A tyrosine sat amid the modeled binding site on this Bacillaceae transposase, on a helix that also carried an arginine and an aspartate, with a tryptophan nearby. The binder was a 65-residue minibinder. All structures and binding effects here were computed, so each should be read as a prediction.

Target: MSKLTELYKQAETLNDEIPGELAKKIRVYAEIMQVLGRYHAAAINDYGQAYSARKMAFAQAVIDTPGTGVVKEAQAEIACNPLRMKEAEAEADKERWRNAKESTAEIINALKKQLETLQMEYNNAGK

Starting binder: MSDEAIRRMNARLIERYKARIRAGEKLTDEDIEELMYVLEPPPEGMTAKEYVLQMIAEAKLEGEQ

Computed backbone of the complex, before any changes:
């Protein structure tokens, strides 16, 4: 079981209504967000490499194809279509990791507000 | 994120590191620390750092073949 999967399971087991467990849940999500940041950066790099590979292959195909400029570009697009599909997949993957990171930040903010509310209720009950 | 998406990313990162090692690149301490988060938990009786170093040694041997 990977570290990230373990962290998601830890977060899932913690009770939002118990202040001690809620505080720990916030810390677990902060660690999840750190790992998601690293994976997002890796996905950005994967996209950049797919983009560069496609650009290079297109340019090479244009150089290698005889004919008019229009014919050359048409053949290059056909030849590069698999790389364009890989590029599109890498871009979508980059966005999925970005969205996971952003959603986690929103969850952390919501949990922090909940903890503040529970602490205020505890303080009021102590009167 | 789904377990499958996590496994695919981990496998991709591991293979990228192995390719760098096979090409003769020396990994930094930062790279080793990242690999400790990416690899599966080490076998019983082995530390995470030892497991990373084992992976590096295996990749070096593969690059020499």
């Amino acid at each position: 079981m990977s570290k990230l999967t373990e962290l998601y399971k830890q977060a899932e087991t913690l009770n939002d209504e118990i202040p001690g467990e809620l505080a720990k849940k916030i810390r677990v999500y902060a660690e999840i967000m750190q790992v998601l940041g690293r994976y997002h950066a890796a996905a950005i790099n994967d996209y950049g490499q797919a983009y560069s590979a496609r650009k290079m292959a297109f340019a090479q195909a244009v150089i290698d194809t005889p004919g008019t400029g229009v014919v050359k570009e048409a053949q290059a697009e056909i030849a590069c279509n698999p790389l364009r599909m890989k590029e599109a997949e890498a871009e979508a993957d980059k966005e999925r990791w970005r969205n996971a990171k952003e959603s986690t930040a929103e969850i952390i903010n919501a949990l922090k507000k909940q903890l503040e509310t529970l602490q205020m209720e505890y303080n009021n009950a102590g009167k | 994120m789904s377990d499958e998406a996590i496994r695919r990313m981990n496998a991709r990162l591991i293979e990228r590191y192995k390719a760098r090692i096979r090409a003769g690149e020396k990994l930094t301490d930062e790279d080793i620390e990242e690999l400790m988060y990416v690899l599966e938990p080490p076998p019983e009786g082995m530390t995470a750092k030892e497991y990373v170093l084992q992976m590096i040694a295996e990749a070096k041997l593969e690059g020499e073949q």

The binder's first helix laid M9 against target Y39 and W97, and paired R12 and R16 with target aspartates. Its second helix and following loop reached target R38 and the target's N-terminus. This design was the first lead.

With M9L, V38A and L39V, the modeled complex suggested much looser binding than the start. No reliable pose emerged. Binder M9 had rested on target Y39 and W97, while binder V38 and L39 made little contact, so losing the flexible methionine was a plausible cause.

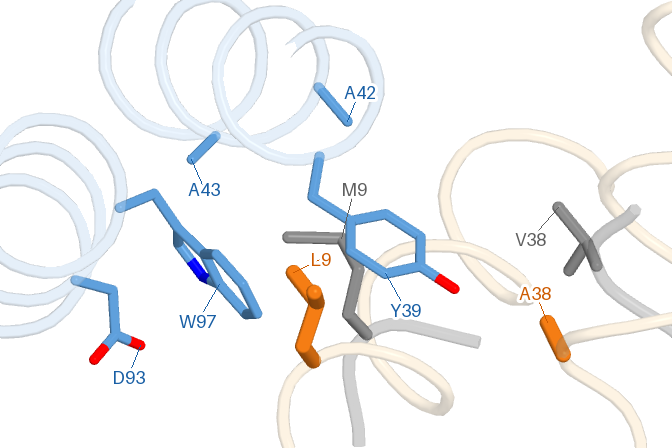
M9L and V38A near target Y39 and W97, with old side chains gray, new ones orange and target residues blue. These views use one predicted model apiece and draw its polar contacts as dashes; some don't hold up in repeat predictions, and the text doesn't count them.

The predicted affinity of the A5V, L13G, R16L variant came out far behind the current lead, without a dependable pose. Binder A5 had only grazed target W97. Glycine, which favors helices poorly, removed the side chain covering target Y39, and leucine could not replace R16's salt bridge to target D46.

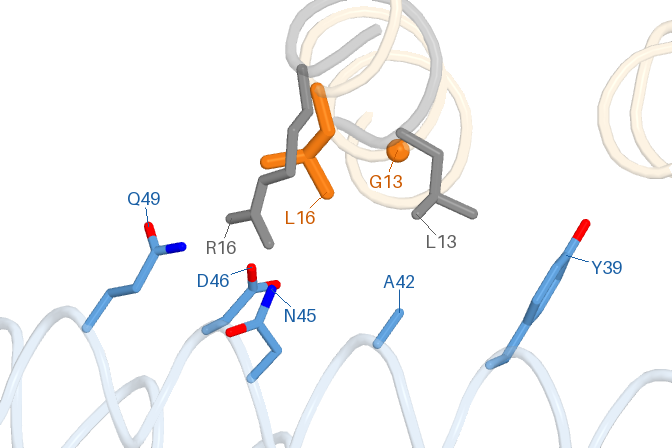
R16L and L13G, laid onto the earlier pose, near target Y39 and D46.

For M1V, R16H and V38M, the prediction was worse than the current lead, and the pose was uncertain. Binder M1 had lain against target Y8, W97 and A100. Valine has less reach, and histidine is a short, mostly neutral partner for target D46. The edit at position 38 enlarged a marginal contact.

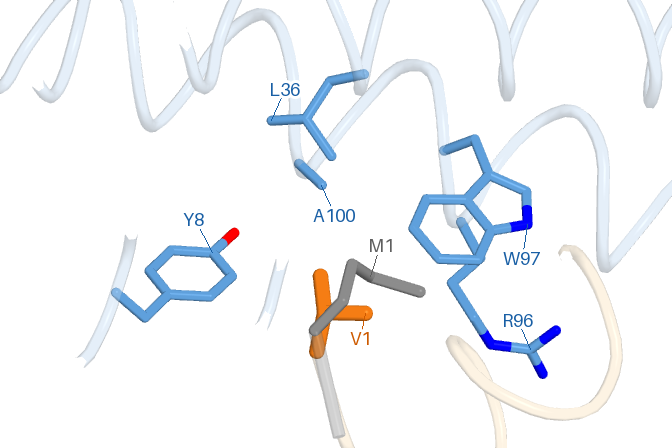
M1V near target Y8, W97 and A100.

Modeling I6L, L13F and R16I suggested far weaker binding, with no settled placement. These edits reshaped the side chains on target L4, Y8 and Y39 and removed a charge facing target D46. Their effects could not be separated.

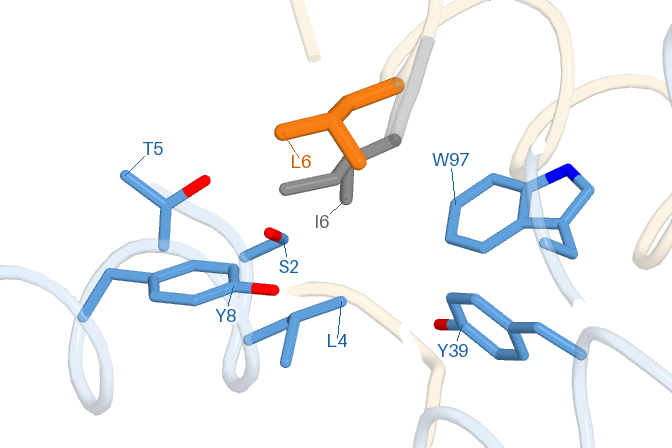
I6L, laid onto the earlier pose, near target L4 and Y8.

The E30D, V38A, L39V variant came out ahead in predicted affinity and became the current lead. Binder E30 had lacked a steady partner, whereas the shorter D30 formed a salt bridge with target R38. Binder A38 and V39 only brushed the target, and P41 now met target M1. The first variant had shared V38A and L39V, so its failure probably reflected M9L or the absence of D30.

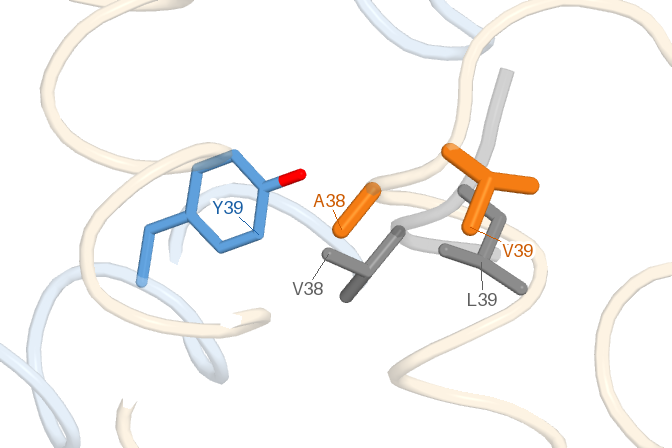
V38A and L39V beside target Y39.

The combination M1D, R16Y and E34Q was predicted to be far worse than the current lead and yielded no trustworthy pose. Aspartate put a charge where methionine had covered target W97 and A100, an unlikely fit for a nonpolar patch. The other edits neutralized binder residues facing target D46 and R38.

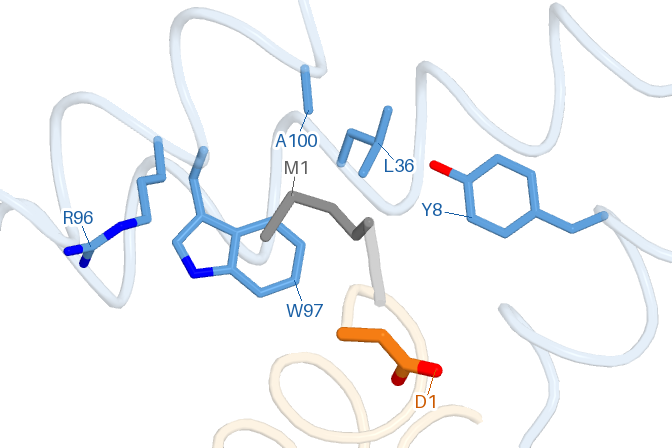
M1D, laid onto the earlier pose, near target W97 and A100.

With P41D alone, the modeled complex suggested tighter binding, and the edit was carried forward. Proline had simply leaned on target M1, while aspartate hydrogen-bonded to that residue's backbone. This bond, perhaps with added loop freedom, apparently outweighed like charges near target E6 and between binder R8 and target R96.

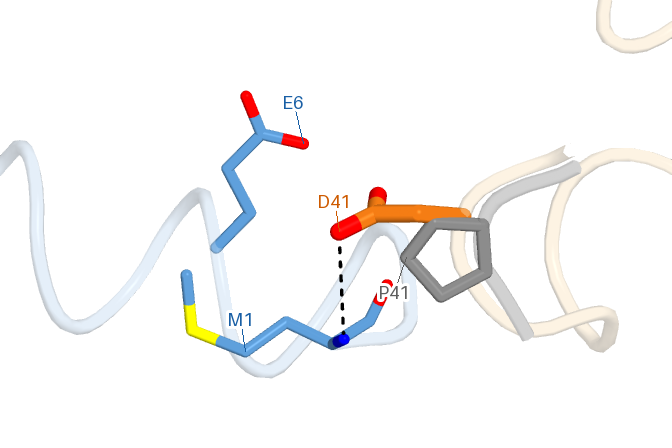
P41D beside target M1 and E6.

The computed affinity of the M9I, D30E, E34D variant fell far behind the current lead, and no pose was convincing. Binder M9 had fitted among target Y39, A42, A43 and W97, where branched isoleucine may have sat poorly. D30E also restored the glutamate that had not engaged target R38, while position 34 had scarcely reached it.

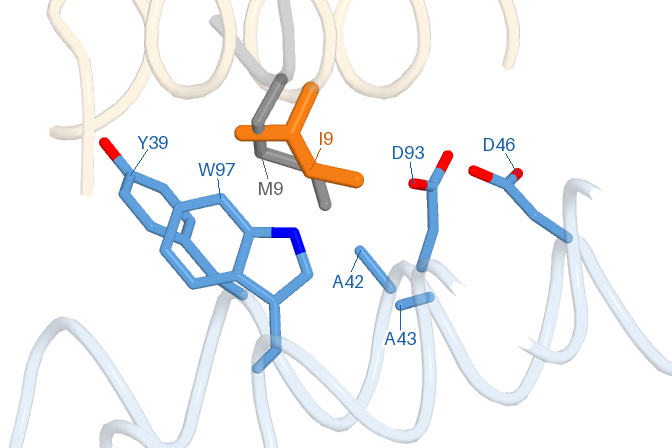
M9I among target Y39, A42, A43 and W97.

For E33R, V39T and E40D, the forecast was worse than the current lead. Binder E33 had paired with target R38, but arginine, likely repelled, found no partner, and the D30 salt bridge vanished too. The shorter D40 lost E40's hydrogen bond to the backbone of target M1. Binder T39 remained peripheral.

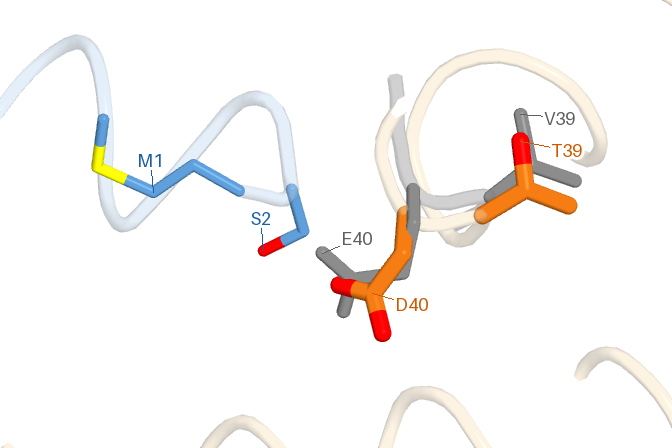
E40D and V39T beside target M1 and S2.

Modeling M9L by itself suggested much looser binding, without a credible pose. This isolated the edit: in this lead, leucine could not substitute for methionine among target Y39, A42, A43 and W97. Since both are nonpolar, shape was the likely difference.

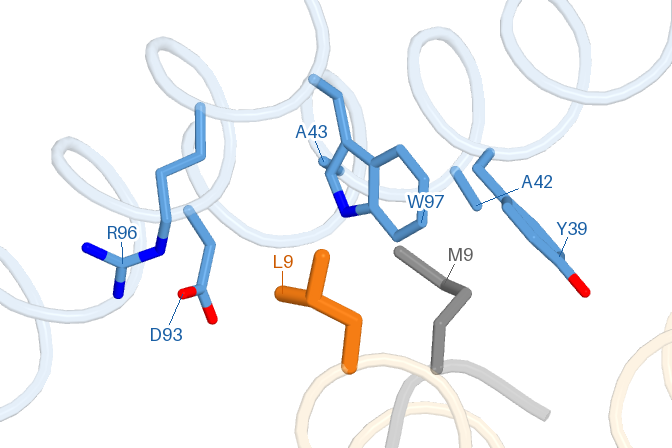
M9L among target Y39, A42, A43 and W97.

The M9I, E34D, D41H variant trailed the current lead by far in predicted affinity, again lacking a reliable pose. It replaced the aspartate bonded to target M1 and repeated M9I and E34D. That shared pair was suspect, though neither edit was tested alone.

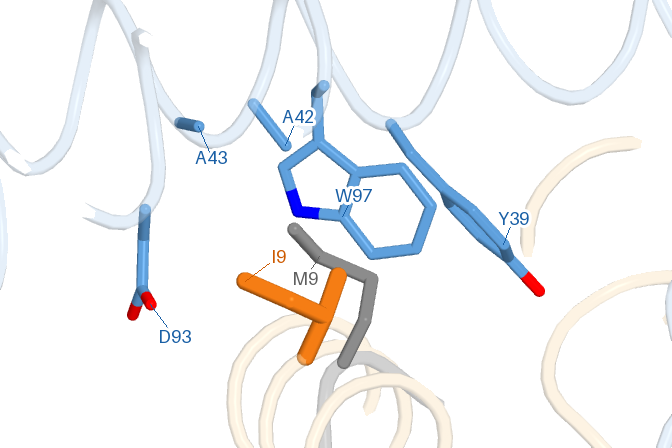
M9I near target Y39 and W97.

For E33G, Y37W and E40I, the prediction was far worse. Glycine surrendered the salt bridge to target R38, and isoleucine lost the hydrogen bond to target M1. The bulkier tryptophan still touched target K3 but lost tyrosine's backbone bond there and its packing on target V35 and R38. Contacts of binder M1 and M9 also thinned, suggesting a wider disturbance.

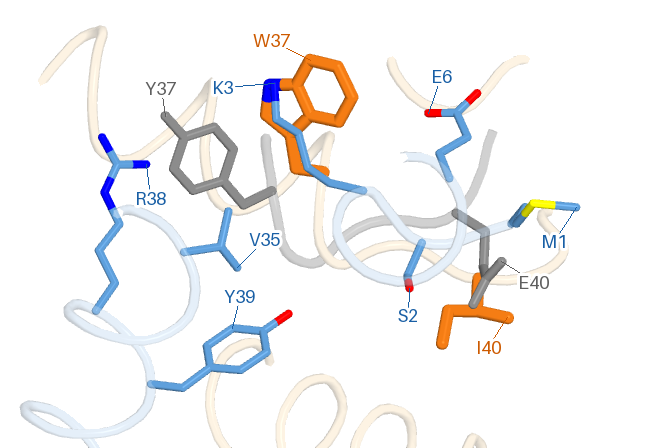
Y37W and E40I near target M1, S2, K3 and R38.

With I6F, E33Y and E34Y, the model suggested far weaker binding and left the pose unresolved. Phenylalanine may have crowded the spot isoleucine filled against target L4 and Y8, while the tyrosines removed negative charge near target R38.

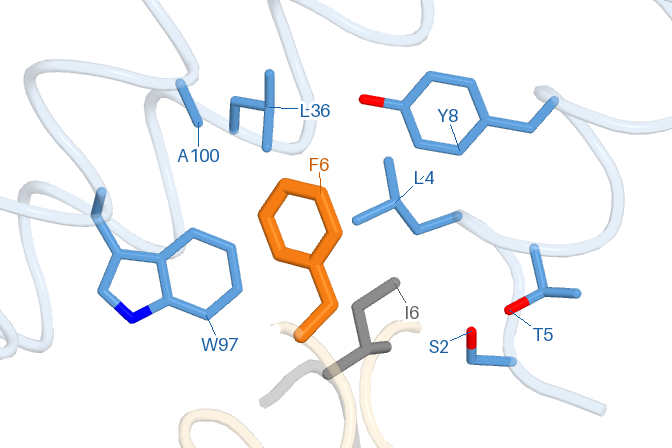
I6F near target L4 and Y8.

The M9L, N10T, E34T variant came out ahead in computed affinity and became the current lead. Binder L9 lay against target D93, R96 and W97, away from methionine's contacts with target Y39, A42 and A43. T10 gave up N10's hydrogen bonds to target S2 and Y39. T34 hydrogen-bonded to target R38 and packed against it and Y39, where glutamate had hardly reached. Binder R12 and R16 lost their salt bridges to target D46, with R16 now pairing with target E89 and D93. Because M9L alone had failed, the threonines probably allowed a shifted fit that suited leucine.

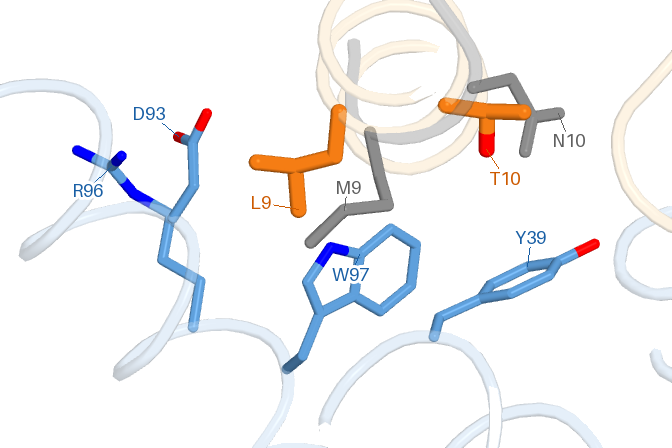
M9L and N10T near target Y39, D93, R96 and W97, with the old binder laid onto the new pose.

For T10L, T34D and V39L, predicted binding was far worse than the current lead. Binder L10 gained packing on target Y39 and W97, and L39 stayed marginal. D34 formed a salt bridge with target R38 but lost threonine's packing, while binder D30 lost its bonds to that arginine and E40 its bond to target S2. The new contacts apparently did not repay the lost ones.

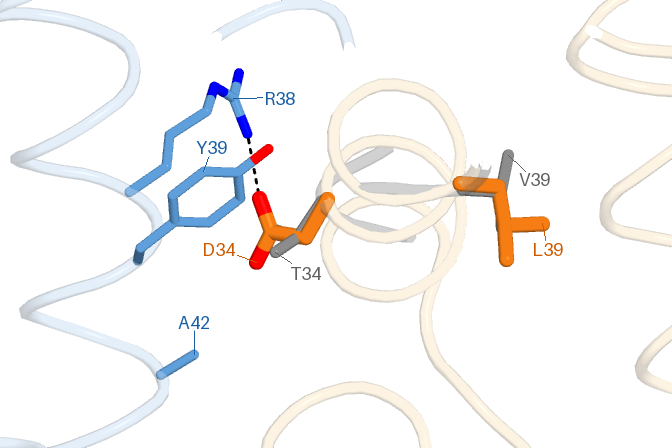
T34D and V39L near target R38 and Y39.

With R16E, T34I and Y37D, the modeled complex suggested roughly unchanged binding, and the current lead stayed. Binder E16 lost the salt bridges to target E89 and D93 and approached like-charged target D46, but binder R12 picked up E89. I34 preserved threonine's packing. D37 kept the backbone bond to target K3 and paired with target R38 as binder D30 let go. Compensation probably explained the tie.

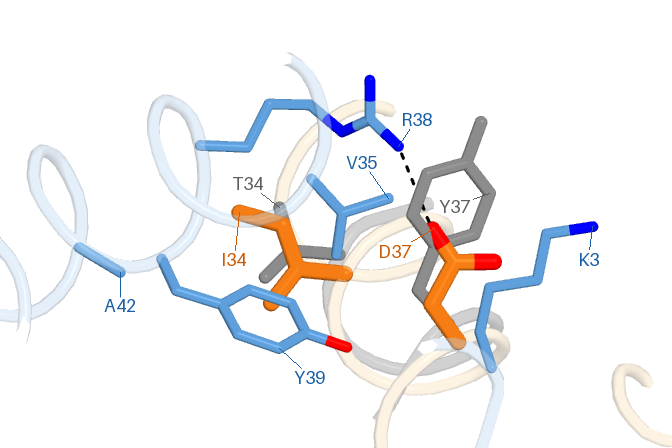
Y37D and T34I near target K3, R38 and Y39.

The predicted affinity of the L13Y, Y17W, D41I variant came out far behind. Binder Y13 still covered target Y39 and A42, but W17 lost tyrosine's contact with A42, and I41 held target M1 through its own backbone. Binder R16 let go of target E89, and Y37 loosened from target R38 and Y39. The larger rings may have unsettled the fit, though D41I could also have contributed.

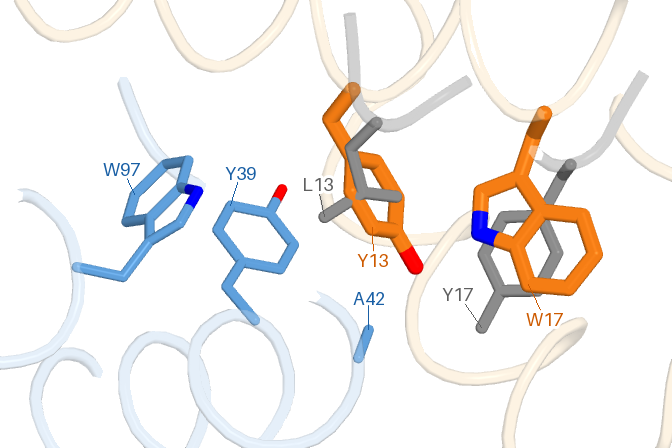
L13Y and Y17W near target Y39 and A42.

The best design carried M9L, N10T, E30D, E34T, V38A, L39V and P41D. It was predicted to bind far better than the start, with a confidently modeled interface.

Final binder: MSDEAIRRLTARLIERYKARIRAGEKLTDDDIETLMYAVEDPPEGMTAKEYVLQMIAEAKLEGEQ

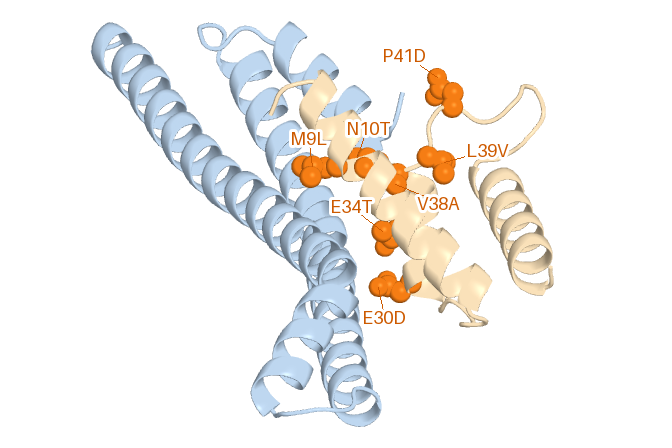
The final complex, with the target pale blue, the binder pale orange and side chains changed from the start as orange spheres.

The predictions favored nonpolar side chains of moderate size over target Y8, Y39, A42 and W97, supplied by binder M1, I6, L9 and L13. Position 9 depended on context, with leucine succeeding only alongside T10 and T34. Target R38 was best served by nearby acids, binder D30 and E33, with threonine at 34 packing against it and target Y39. Binder R12 and R16 met the acidic patch at target E89 and D93, although R16 was replaceable in one combination. Binder Y37 gripped target K3 through the backbone, while E40 and D41 hydrogen-bonded to the target's N-terminal backbone.

The predictions disfavored variants with larger aromatics at binder positions 6, 13, 17 or 37, glycine in the helices, aspartate at 1 or 34, arginine at 33, or shorter or nonpolar residues at 40. Those warnings came from combined edits, so none was established individually.